# A minibinder against an ATP-binding protein from Nocardiopsaceae

Target sequence: MNKPIVQAPTLPRRLCGTSTKSGILLGPELGHVKIARRWATQATRSRPSLAEPVGIAVSELVTNTLRHSASGLPGGTIRVEIERTSRHLELRVTDNGPRPGDKPSFPAVPDPEPLRPSGNGLRLVEALCSYWDWKQHTCGAITVRAVFPW

Starting binder sequence: SADEGKGLPPLSLEQAKVKALILVDLFKRSGNVEMFVKALRVAAGRLSPEDREEVYRLLREQGISEEIVERIQ

Predicted complex (target, then binder):
């Protein structure tokens, strides 16, 4: 008589991709940030000059997500995707939405008028990419998109 | 090249200065000149010629070599 086997998802886990799109799914652990940055280096290997700026952006966005969203709680996940076009690379980071009981917290470009450190990694991401935006899905999850020109 | 930022919304001079200071700090920590030059070319393409010159002056004040500043232009 065998017990049912309950198998928790193993994270990090690479996602099925295409010739131009790849992804990785992370858990709620800070140790996954380093794994995601190594994955991004591999995902950008055809354009080595992008490896460092994209890797920095992955580190900042994933760290911010762990700190400020439900993705950092037990059972949380972070979806990181890289998609290449003929002229651009898109980085997308999708979280699990706001933590229960927290006020909604949305990605914001720092206002330049108060010239002080914000501690928000989006300033660094905004400095490195051509363009970034975000959207909130109906489930509450937020995707941040950063676009890099090449 | 001024064309690298073409099609993106204009930057104000103040936004560009904040961006430049962040990139200088990152460059001093990392030594990655290619990343620094590329990001600043994109930003410069979103600025008027007058504002570009002010950003280049700021970079020189921060100790960025003229060789590197020339590469951004």
């Amino acid at each position: 008589m065998n017990k049912p086997i309950v198998q928790a998802p193993t994270l990090p886990r690479r996602l099925c991709g295409t010739s131009t799109k790849s992804g990785i799914l992370l858990g709620p652990e800070l140790g996954h940030v380093k794994i995601a940055r190594r994955w991004a280096t591999q995902a950008t290997r055809s354009r080595p000059s992008l490896a460092e700026p994209v890797g920095i952006a992955v580190s900042e966005l994933v760290t911010n997500t762990l700190r400020h969203s439900a993705s950092g709680l037990p059972g949380g996940t972070i979806r990181v995707e890289i998609e290449r076009t003929s002229r651009h690379l898109e980085l997308r980071v999708t979280d699990n939405g706001p933590r229960p009981g927290d006020k909604p917290s949305f990605p914001a470009v720092p206002d330049p008028e108060p010239l002080r450190p914000s501690g928000n990694g989006l300033r660094l991401v905004e400095a490195l990419c051509s363009y970034w935006d975000w959207k909130q899905h109906t489930c509450g999850a937020i995707t941040v998109r950063a676009v890099f020109p090449w | 090249s001024a064309d690298e930022g073409k099609g993106l919304p204009p930057l104000s001079l103040e936004q560009a200065k904040v961006k430049a200071l962040i990139l200088v700090d990152l460059f001093k920590r990392s030594g990655n000149v290619e990343m620094f030059v590329k990001a600043l070319r994109v930003a410069a393409g979103r600025l008027s010629p007058e504002d570009r010159e002010e950003v280049y002056r700021l970079l020189r004040e921060q100790g960025i070599s003229e060789e590197i500043v020339e590469r951004i232009q």

All structures and binding outcomes described here were computed, and none was measured.

## Helix 1 and its neighbors

In step 1, with the binder swaps K to Y at position 19 and R to L at position 46, the predicted hold on the target loosened. Binder K19, in helix 1, had formed a salt bridge with target E126, donated a hydrogen bond to its backbone and rested against target A127. Binder R46, in helix 2, had only grazed target S130. The variant could not be placed reliably on the target. Losing the lysine's charge was a plausible cause, although either swap could have contributed. The starting design remained the current lead.

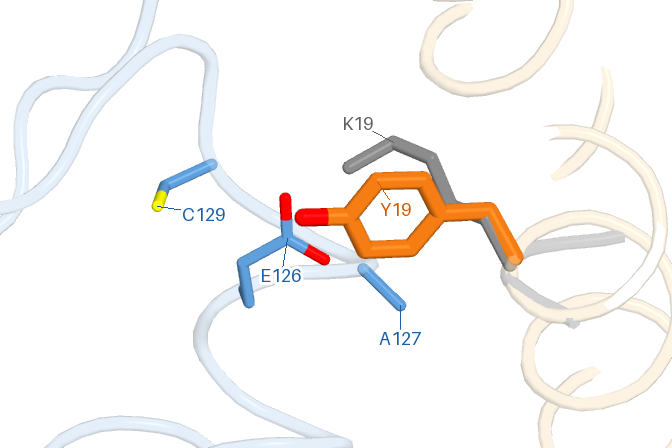
K to Y at position 19, overlaid on the earlier pose, with the old side chain in gray, the new one in orange and target E126, A127 and C129 in blue. Here and below, any dashes link polar atoms that lie close in one sampled model; the discussion ignores those that don't recur across predictions.

In step 2, K to R at position 19 together with L to Y at position 23 made predicted binding weaker. Binder L23 had lain against target A127, one helical turn from K19. Arginine kept the positive charge but presented it on a broader group, while tyrosine added bulk and a hydroxyl. No dependable pose emerged to show which fitted poorly, and both were dropped.

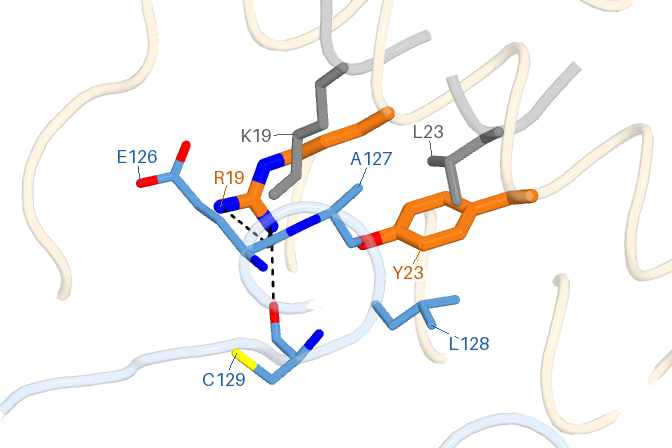
K to R at position 19 and L to Y at position 23, beside target E126, A127, L128 and C129.

Step 3 combined S to Y at position 30 with N to Y at position 32, and the variant's computed binding trailed that of the current lead. Binder S30, in helix 1, had just brushed target E52, while N32 in the adjoining loop had hydrogen-bonded to it. Two large rings may have been too much for a spot previously occupied by small polar groups, but the variant's placement was uncertain. The pair was set aside.

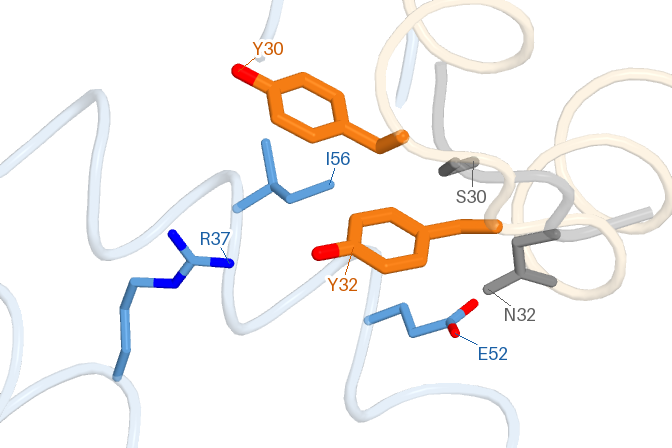
S to Y at position 30 and N to Y at position 32, with target R37, E52 and I56.

When K to I at position 19 was modeled in step 4, the complex was destabilized. This swap isolated the lysine. Isoleucine could in principle have covered target A127, but its side chain could offer target E126 neither a charge nor a hydrogen bond. That loss probably explained why no clear binding arrangement was found.

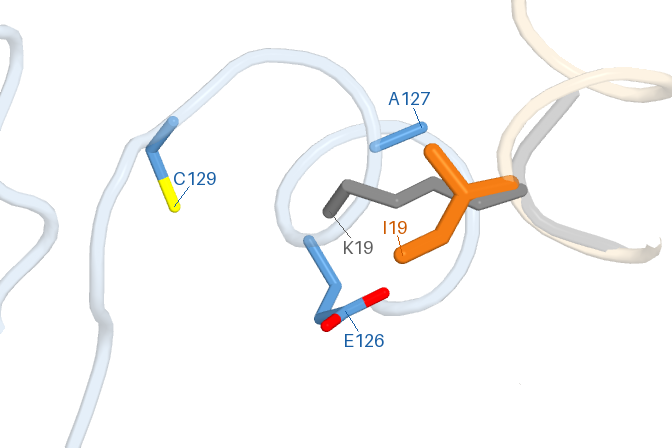
K to I at position 19, superimposed on the earlier pose near target E126, A127 and C129.

For step 5, K to F at position 19, the prediction amounted to a setback. Phenylalanine supplied more nonpolar surface than isoleucine, yet it also left the pose unresolved. Extra surface apparently could not replace the lysine's polar bonds to target E126, and the starting design stayed the current lead.

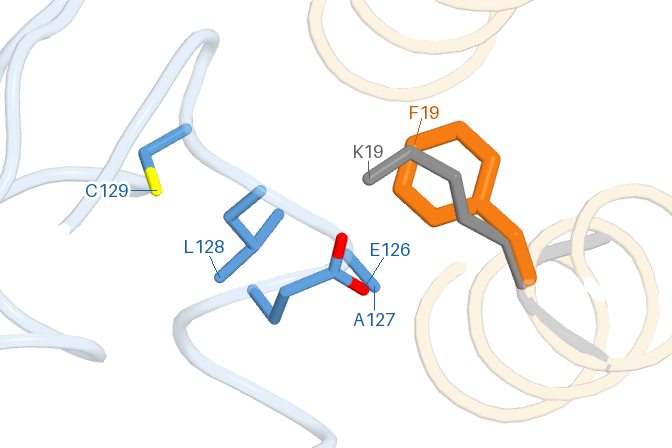
K to F at position 19, laid over the earlier pose with target E126, A127, L128 and C129.

## The N-terminal loop and the start of helix 1

In step 6, with S to N at position 12, the binder's predicted hold tightened. Neither residue made a lasting contact with the target from this loop position. The pose shifted, however, so that binder K38 gained a hydrogen bond to target S49 and binder I22 lost contact with target A127. The local contacts did not explain the gain, which may have been indirect. The N12 variant became the current lead.

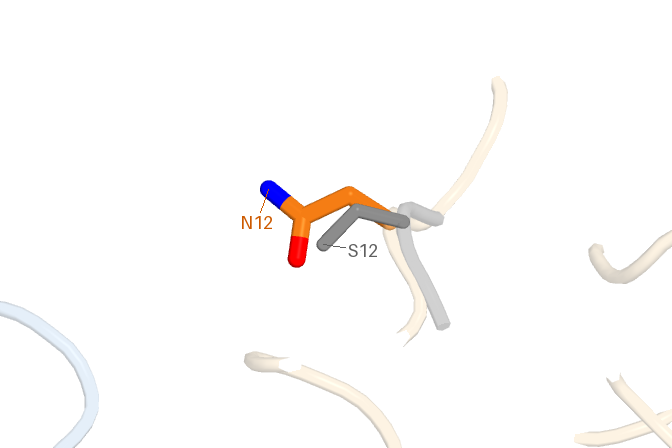
S to N at position 12, with no target residue near enough to be drawn.

In step 7, Q to I at position 15 made computed binding much weaker. Binder Q15 had leaned against target P112. A hydrophobic residue might seem a natural partner for proline, but isoleucine branches close to the backbone and lacks glutamine's reach and polar tip. Either difference could have mattered, since the variant gave no trustworthy pose to inspect. Q15 was retained.

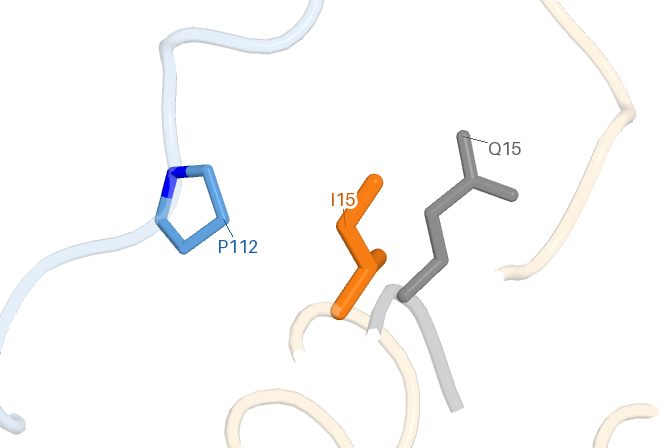
Q to I at position 15, next to target P112.

## The middle of the helical face

Step 8 introduced I to K at position 22, and predicted binding fell far behind that of the current lead. Binder I22 had nestled against target R123 and L124. Lysine would have brought a positive charge near that arginine while giving the leucine a poorer nonpolar partner. This remained an inference because the variant had no well-defined position on the target, and the swap was discarded.

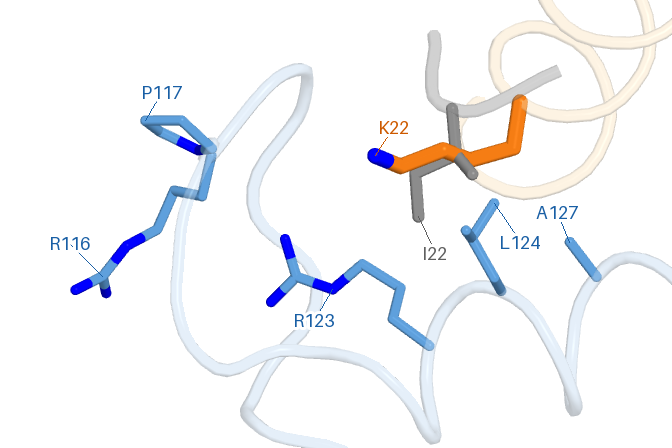
I to K at position 22, among target R116, P117, R123, L124 and A127.

When I to W at position 22 was modeled in step 9, the complex was greatly destabilized. Tryptophan was hydrophobic and uncharged, yet it too produced no reliable pose. Its rigid double ring was probably too large for the space beside target R123 and L124, suggesting that size mattered here as well as polarity. The current lead kept I22.

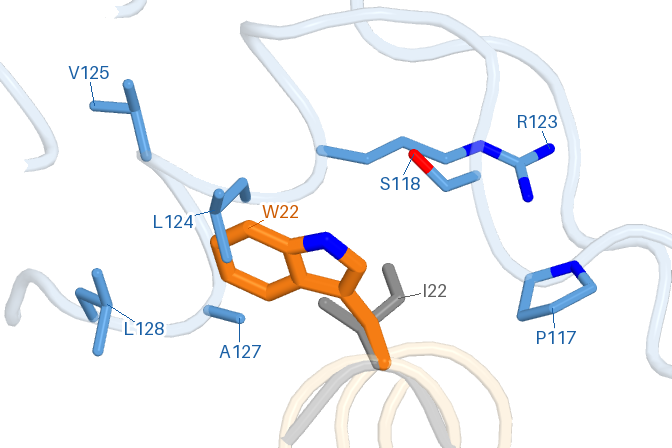
I to W at position 22, overlaid on the earlier pose amid target residues including P117, R123, L124 and A127.

Step 10, L to E at position 23, was a large predicted setback. In the current lead, binder L23 touched target A127 and L128, whose side chains could not compensate a carboxylate for the water it would lose on burial. That cost was a likely reason why the variant could not be placed with any certainty, and leucine stayed.

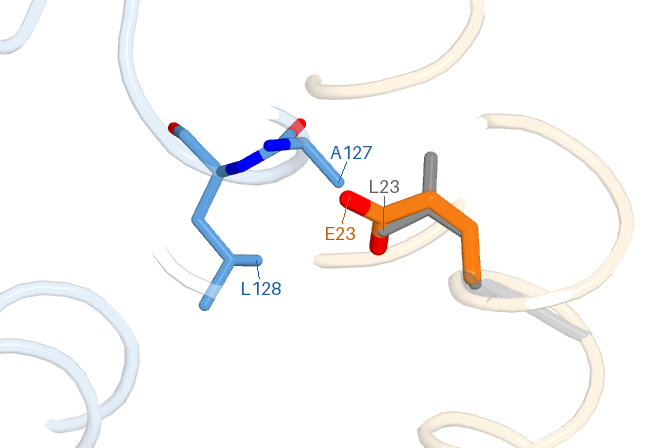
L to E at position 23, superimposed on the earlier pose beside target A127 and L128.

In step 11, with K to W at position 19 and A to W at position 39, the modeled hold loosened sharply. Binder K19 had bonded to the backbone of target E126, and the small A39 in helix 2 had sat against target L128. The swaps removed the lysine's amino group and may also have crowded the interface. No credible pose resulted, the two effects could not be separated, and neither swap was kept.

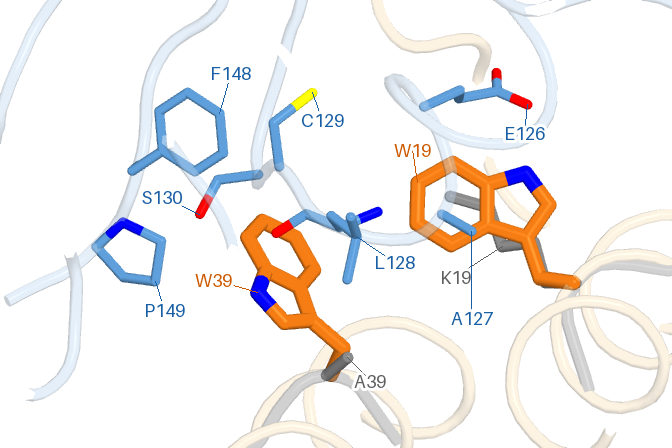
K to W at position 19 and A to W at position 39, laid over the earlier pose with target E126 through S130, F148 and P149.

In step 12, K to A at position 19 made predicted binding far weaker. Alanine was too short to reproduce the lysine's reach to target E126 and A127, and the binding geometry became uncertain. Because so small a residue was unlikely to clash, the result suggested that lysine contributed something useful of its own. The N12 variant remained the current lead.

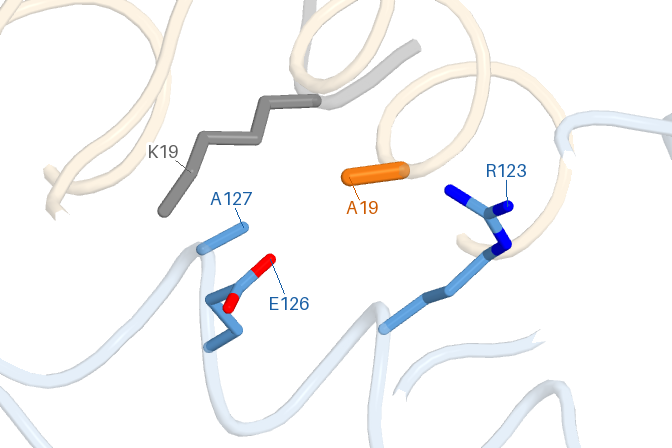
K to A at position 19, near target R123, E126 and A127.

Step 13 paired I to L at position 22 with L to F at position 26, and computed binding surpassed that of the current lead. Where binder I22 had met target R123 and L124, L22 met target L115, N120 and R123. Binder F26 kept the leucine's contacts with target I56 and L128 and also reached L124, so its ring may have covered this hydrophobic patch more fully.

The pose also moved. Binder N32 left target E52 to bond with the backbone of target S49, binder E34 gained a hydrogen bond to S49, and binder K19 lost its bond to the backbone of target E126. Neither swap could be credited alone, and both joined N12 in the new current lead.

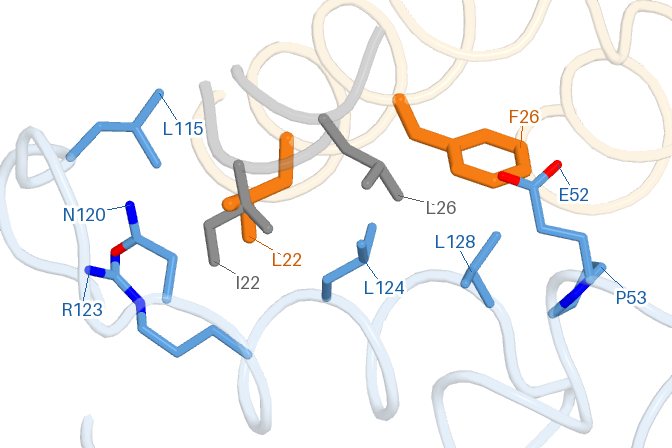
I to L at position 22 and L to F at position 26, with target E52, P53, L115, N120, R123, L124 and L128.

When L to A at position 23 was modeled in step 14, the stability of the complex was essentially unaffected. Binder L23 had contacted target A127 and L128, whereas alanine only skimmed A127. In the shifted pose, binder L8 and P9 met target S130 and Y131, respectively, and binder K19 traded its salt bridge with target E126 for a backbone hydrogen bond. Binder L22 lost target L115 and N120. Gains and losses seemingly balanced, which implied that glutamate's trouble in step 10 lay more in its charge than in lost leucine contacts. The current lead kept L23.

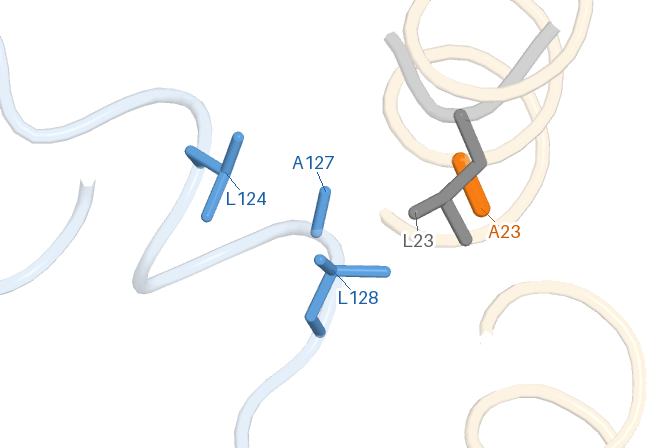
L to A at position 23, beside target L124, A127 and L128.

## Helix 2 and the target's C-terminus

The predicted result of step 15, K to E at position 38, was a major setback. Binder K38 lay close to the like charge of target R47, so a charge reversal might have looked attractive. However, the lysine also hydrogen-bonded to the backbone of target W150. Glutamate preserved only the contact with target P149, while binder V18 lost target P112 and binder E34 lost target S49. These losses apparently outweighed any relief of repulsion, and K38 stayed.

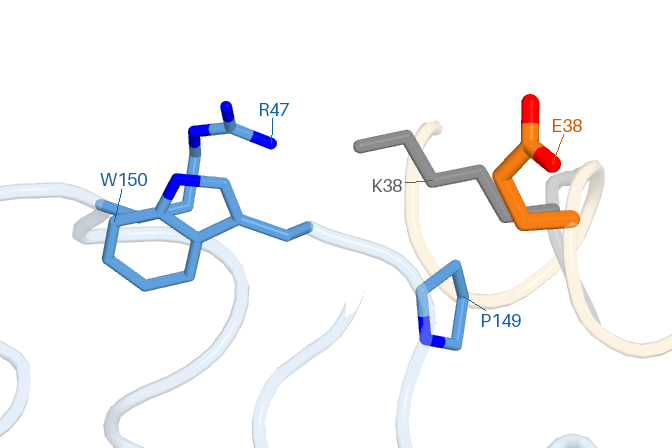
K to E at position 38, with target R47, P149 and W150.

In step 16, with M to F at position 35, the predicted hold tightened. Binder F35 touched the same target residues as methionine had, namely L50, P53, L128 and P149, so the larger, stiffer side chain may simply have filled this nonpolar site better. As the pose adjusted, binder P9 met target Y131 and binder K19 bonded to the backbones of target E126 and A127. K19 gave up its salt bridge, and binder L22 parted from target L115 and N120. The swap was kept.

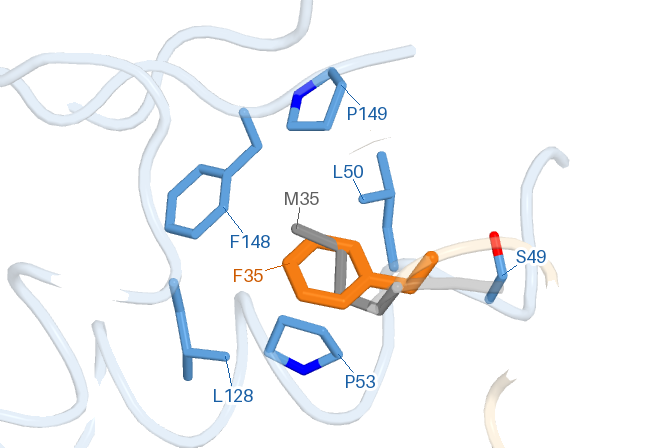
M to F at position 35, surrounded by target S49, L50, P53, L128, F148 and P149.

## The interface as a whole

The best design came from step 16 and carried S to N at position 12, I to L at position 22, L to F at position 26 and M to F at position 35. Its predicted binding was far better than that of the start, and its interface was modeled with confidence.

Final binder sequence: SADEGKGLPPLNLEQAKVKALLLVDFFKRSGNVEFFVKALRVAAGRLSPEDREEVYRLLREQGISEEIVERIQ

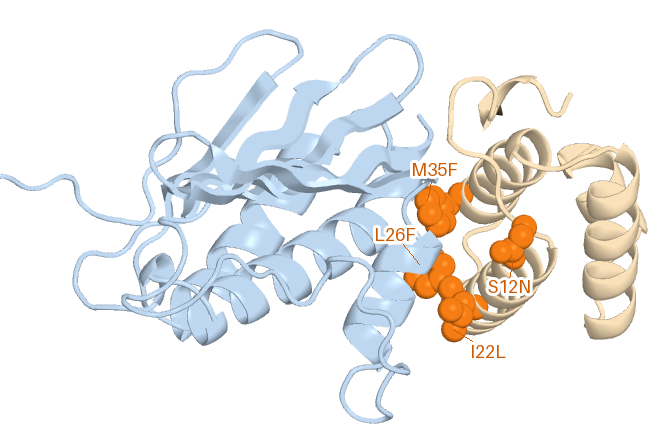
The whole final complex, with the target in pale blue, the binder in pale orange and side chains that differ from the start as orange spheres.

The predictions favored a hydrophobic center, with binder F26 and F35 covering the target surface around L50, P53, I56 and L128. Beside them, position 22 suited a medium aliphatic side chain, and position 23 accepted leucine or alanine. Lysines were preferred at positions 19 and 38, where they reached the target backbone at E126, A127 and C129 and at W150, respectively. Around this center, binder N32 and R46 bonded to the backbones of target S49 and S130, while binder L8 and P9 lay against target Y131. Asparagine was favored at position 12 despite making no steady contact.

The predictions argued against replacing either lysine, putting isoleucine at position 15, placing lysine or tryptophan at position 22, or burying glutamate at position 23. Tyrosines at positions 23, 30 and 32 and tryptophan at position 39 also called for caution, although each was examined only alongside another swap.